# Tuning a minibinder against bacterial cysteine dioxygenase

An arginine on a helix of bacterial cysteine dioxygenase stood out in this binding site. In the starting model, a 63-residue minibinder met it with acidic, aliphatic and aromatic side chains while pairing its first strand with a neighboring target strand.

Target sequence: MQALDFPGCRQLFAMIDDAVATGCERETTTRIRNGLAELIRTQAVQLPACVLEPVADHYARRELYRCEESGYSVVAMTWGPGQGTLIHDHSGLWCVEGVWHGQLEITQYELREQDGERFRFEAVGTNIAGVGSAGSLIPPHEYHTIRNPSASGVAVSLHIYKRALTCCSMFHPDQGEWYTRAARQLGLDEAA

Starting binder: QDIFKDWIYISPSGERLEFRAENGKFYFLKDGEKEYRELTKEEAEEVLKKYKLNANFWLRLIR

All structures and outcomes here were computed, and nothing was measured. Each variant was compared with the template, meaning the best design up to that point.

## 1. N54S

The binder's loop residue N54 made backbone hydrogen bonds with target T126 and N127. With serine, predicted binding was unchanged, and the template stayed. S54 kept the bond to N127 and rested against target G125, suggesting that the asparagine side chain was dispensable.

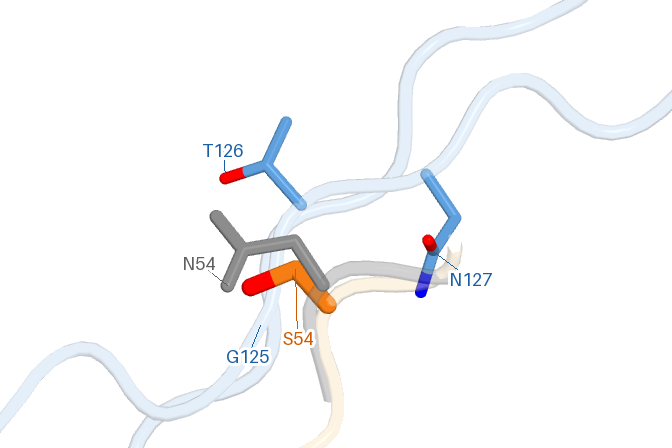
N54S is shown near target G125, T126 and N127, with the old side chain gray, the new one orange and target residues blue. In every panel, a dashed line is a polar contact in that particular model; only those that persist from model to model count as bonds in the text.

## 2. K52Y

Binder K52, also in a loop, only grazed target N127. The tyrosine variant scored below the template. It could not be placed reliably on the target, so contacts offered no explanation.

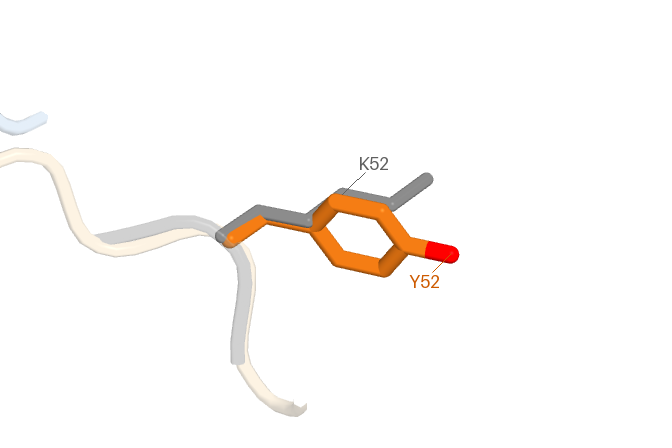
K52Y is shown with no target residue close enough to draw.

## 3. D6E

In the binder's first strand, D6 hydrogen-bonded to target T30 and S136 and formed a salt bridge with the target's helical arginine, R33. Glutamate improved predicted binding, and D6E entered the template.

E6 kept the T30 bond and the backbone pairing with S136, and lay against both T30 and R33, although the salt bridge disappeared. Its extra methylene may have fitted the helix surface better.

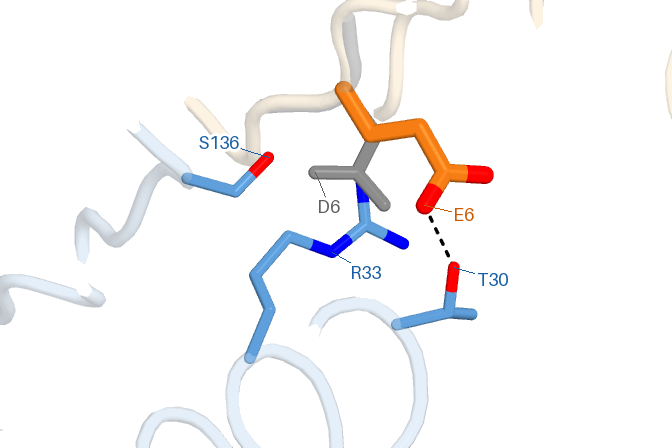
D6E is shown with target T30, R33 and S136.

## 4. F57L

F57, in the binder's second helix, lay against target E110, R112 and V124. Leucine ranked about level and was not adopted. It touched target E122, A123 and V124, while binder N54 lost its bond to target N127. A smaller hydrophobic side chain apparently found comparable packing.

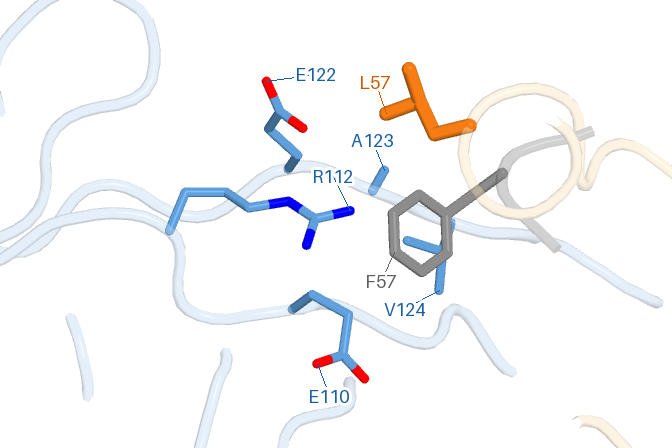
F57L appears among target E110, R112, E122, A123 and V124.

## 5. N54H

In this template, binder N54 made a backbone hydrogen bond to target N127. Histidine came out behind in the prediction. It bonded to the backbone of target T126 and packed there, and binder E6 gained a salt bridge with target R33. These gains did not explain the decline, though the ring may have suited the loop poorly.

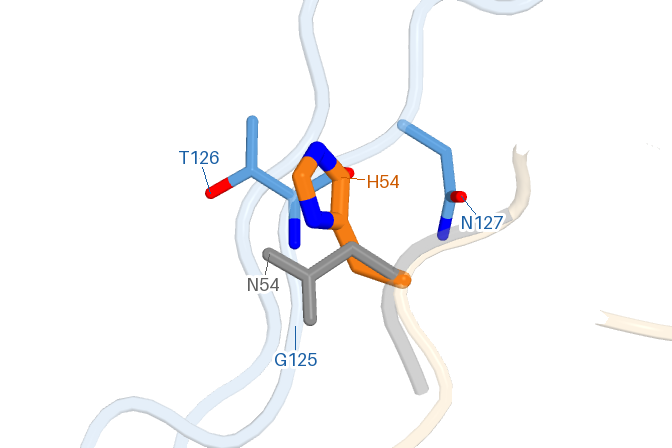
N54H is drawn beside target G125, T126 and N127.

## 6. F4Y

The binder's loop residue F4 nestled against target R26 and I138. Tyrosine reduced predicted binding. Y4 kept R26 and hydrogen-bonded to target T30 but left I138, and binder E6 lost its backbone pairing with target S136. Accommodating the hydroxyl may have pulled the ring and adjoining strand out of position.

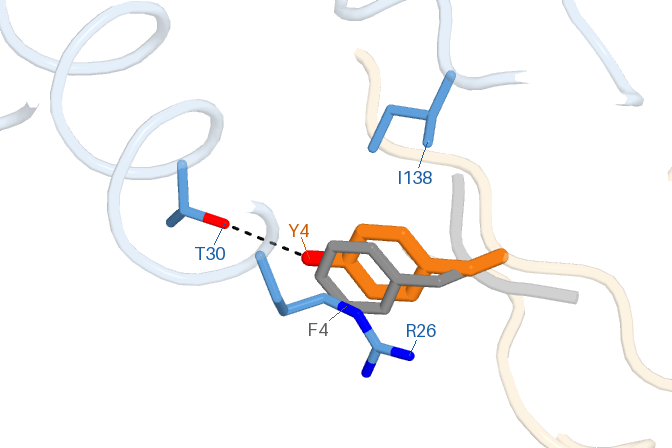
F4Y is shown with target R26, T30 and I138.

## 7. E6Y

Binder E6 touched target T30 and R33 and paired with the backbone of target S136. Tyrosine ranked far lower, and the model gave no dependable binding arrangement. A bulky neutral ring probably did not suit a spot beside arginine that had accepted both acidic residues.

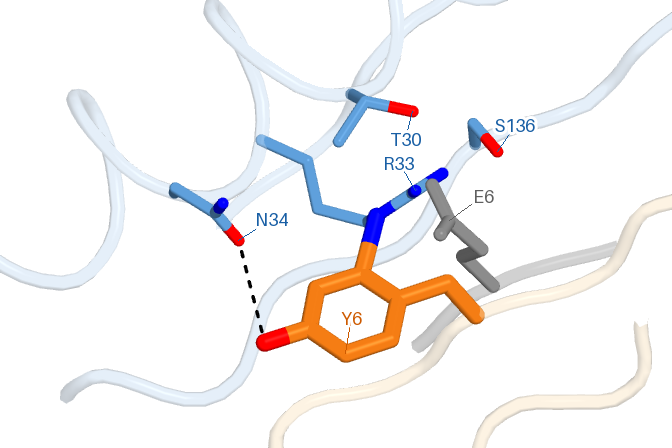
E6Y appears with target T30, R33, N34 and S136.

## 8. I10P

I10, in the binder's first strand, touched target G132 and made a backbone hydrogen bond to target S133. Proline came out ahead in the prediction, and I10P was carried forward.

P10 packed against both residues, while binder W7 gained contacts with target A129 and S133, and binder I8 with target N34. Proline often disrupts strands, but near this strand's end it may have fixed a useful backbone shape.

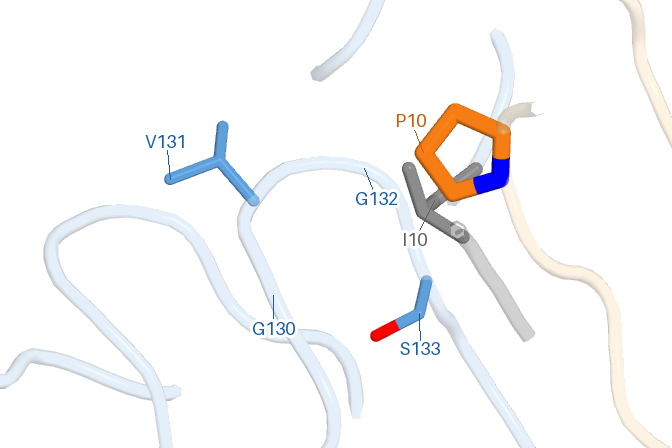
I10P is drawn beside target G130, V131, G132 and S133.

## 9. K5D

Binder K5, in the first strand, hydrogen-bonded to the backbone of target H141. The aspartate variant ranked lower. D5 lost that bond and only brushed target Q108 and S136, probably because it lacked lysine's reach and hydrogen-donating amine.

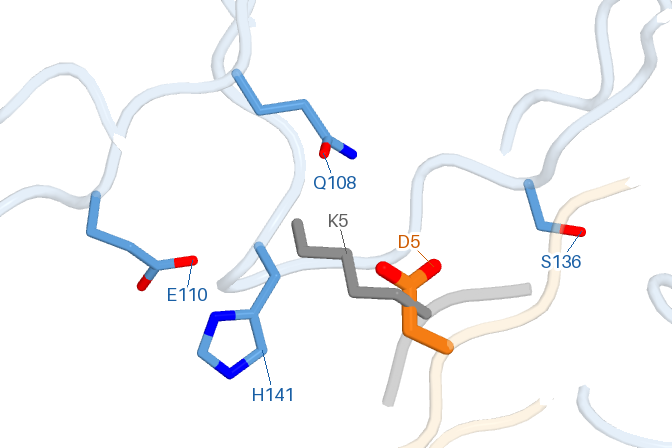
K5D is shown with target Q108, E110, S136 and H141.

## 10. N54V

Binder N54 now lay against target I128 and paired with its backbone. Valine left predicted binding essentially unchanged and was not kept. It made the same contacts, consistent with a position that relied on its backbone and accepted compact side chains more readily than histidine.

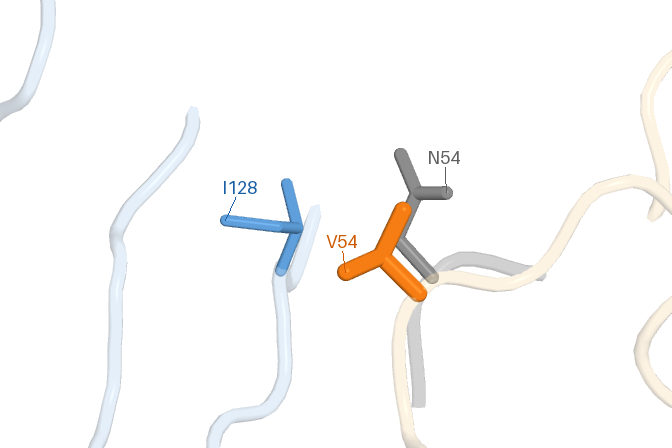
N54V appears next to target I128.

## 11. Q1S

At the binder's N terminus, Q1 made only glancing contact with target H141. Serine scored far above the template, and Q1S was adopted.

S1 had no lasting target contact. Elsewhere, binder Y9 gained packing with target A129, binder P10 met target G130, and binder R16 bonded to the backbone of target N34. The contacts that W7 and I8 had gained with I10P disappeared. The interface may have resettled, but nothing at position 1 explained so large a gain.

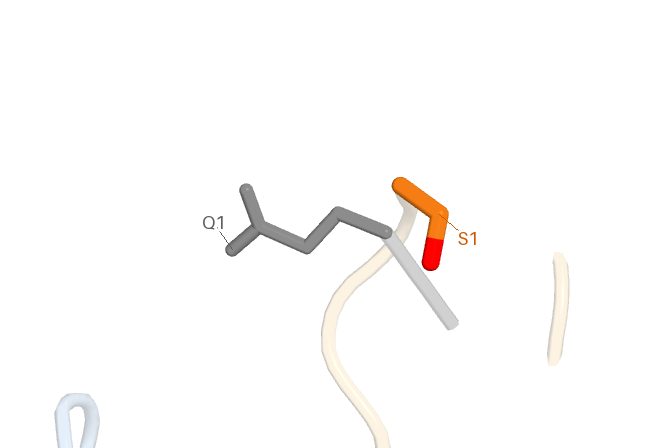
Q1S is shown with the old binder laid onto the new pose and no target residue near enough to draw.

## 12. F4A

Binder F4 still rested on target R26 and I138. Alanine sharply reduced predicted binding. A4 touched target H141 instead, and binder I3 shifted from H141 to R26. A methyl group probably could not cover the surface that the ring had occupied.

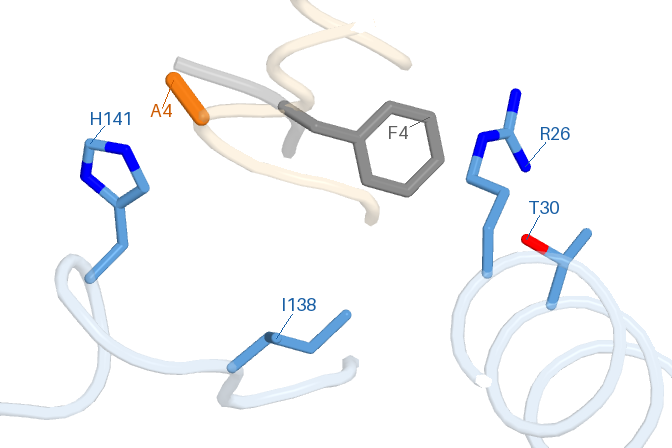
F4A is drawn with target R26, T30, I138 and H141.

## 13. R60L

R60, in the binder's second helix, packed against target E110 and V124 and formed a salt bridge with E110, but sat near the like charge of target R112. Leucine came out far behind in the prediction. Only its V124 contact remained, and binder N56 lost its bond to that residue's backbone. The salt bridge had probably outweighed any repulsion from R112.

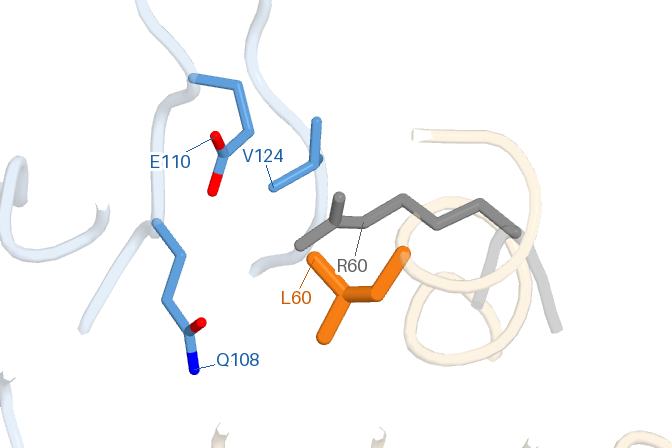
R60L is shown beside target Q108, E110 and V124.

## 14. E18R

From the binder's second strand, E18 formed a salt bridge with target R33. The arginine variant scored far below the template. R18 scarcely reached target R33 and N34, as expected if the mutation had turned attraction into repulsion.

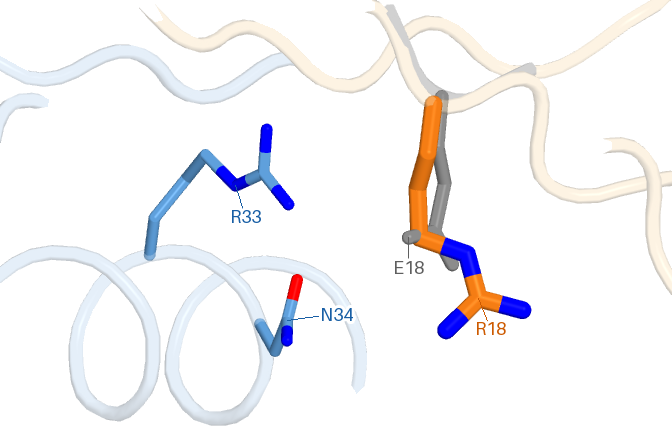
E18R appears with target R33 and N34.

## 15. F4W

The ring of binder F4 sat against target R26 and I138. With tryptophan, the design ranked far lower. W4 kept both partners, but binder P10, N54 and N56 lost contacts farther along the interface. The larger ring may have displaced the binder, which, alongside tyrosine and alanine, suggested a close fit for phenylalanine.

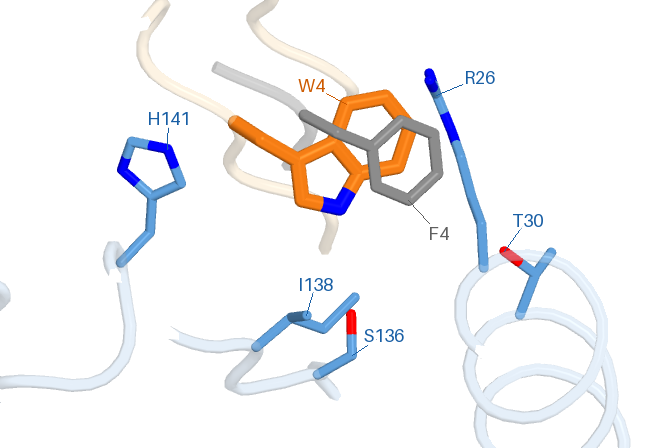
F4W is drawn among target R26, T30, S136, I138 and H141.

## 16. Y9H

Y9, in the binder's first strand, leaned on target N127 and A129. Predicted binding was greatly reduced with histidine. H9 only skimmed target N127 and S133, and binder W7 lost its backbone bond to target R33. The smaller, more polar ring likely covered this patch less well.

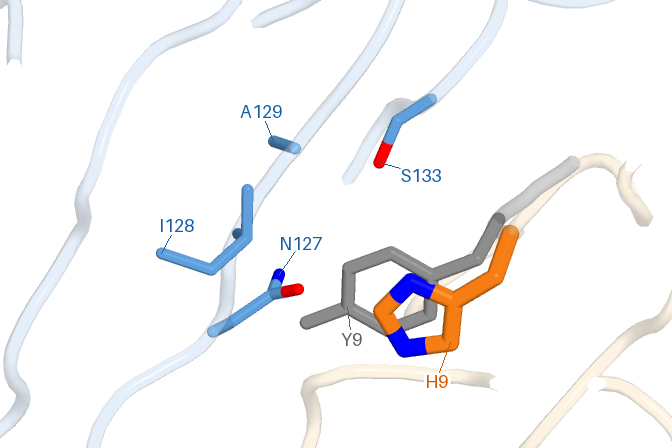
Y9H is shown with target N127, I128, A129 and S133.

## 17. R16D

Binder R16, in the second strand, bonded to the backbone of target N34 and formed a salt bridge with target E38. Aspartate scored far below the template. D16 found a salt bridge with target R41, but this apparently could not replace arginine's interactions or the packing lost at binder Y9 and P10.

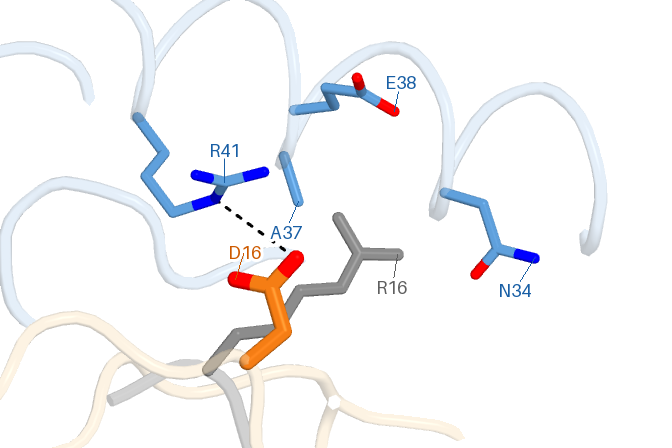
R16D appears beside target N34, A37, E38 and R41.

## 18. W7V

In the binder's first strand, W7 spread over target E97, I106, A134 and G135 and made a backbone hydrogen bond to target R33. Valine ranked far lower, with no trustworthy placement of the binder. Although valine favors strands, it was probably too small to replace the broad indole ring.

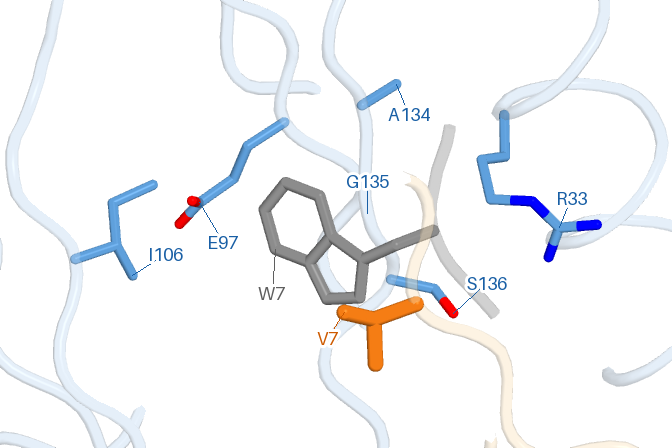
W7V is drawn with target R33, E97, I106, A134, G135 and S136.

## The resulting design

The best design carried Q1S, D6E and I10P. It ranked far higher than the start, and its interface was predicted with confidence.

Final binder: SDIFKEWIYPSPSGERLEFRAENGKFYFLKDGEKEYRELTKEEAEEVLKKYKLNANFWLRLIR

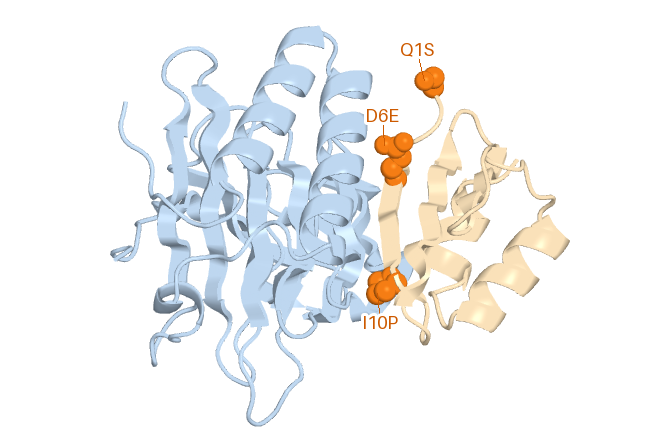
The whole final complex is shown with the target pale blue, the binder pale orange and side chains that differ from the start as orange spheres.

## What this target wants from a binder

The predictions favored a binder strand paired with the backbone of target A134 and S136. Along it, they preferred lysine at position 5, glutamate at 6, large aromatic rings at 7 and 9, and proline at 10. Just before the strand, phenylalanine at 4 suited target R26 and I138, and serine was favored at 1 for unclear reasons.

Around this core, the models favored complementary charges: binder E18 with target R33, binder R16 with target E38, and binder R60 with target E110. Binder position 54 tolerated compact residues, and 57 accepted leucine as well as phenylalanine.

The predictions argued against removing or reversing those charges, shrinking the rings at binder positions 7 and 9, and placing aspartate at 5, tyrosine at 6 or 52, or histidine at 54. At position 4, smaller, larger and more polar replacements all ranked below phenylalanine.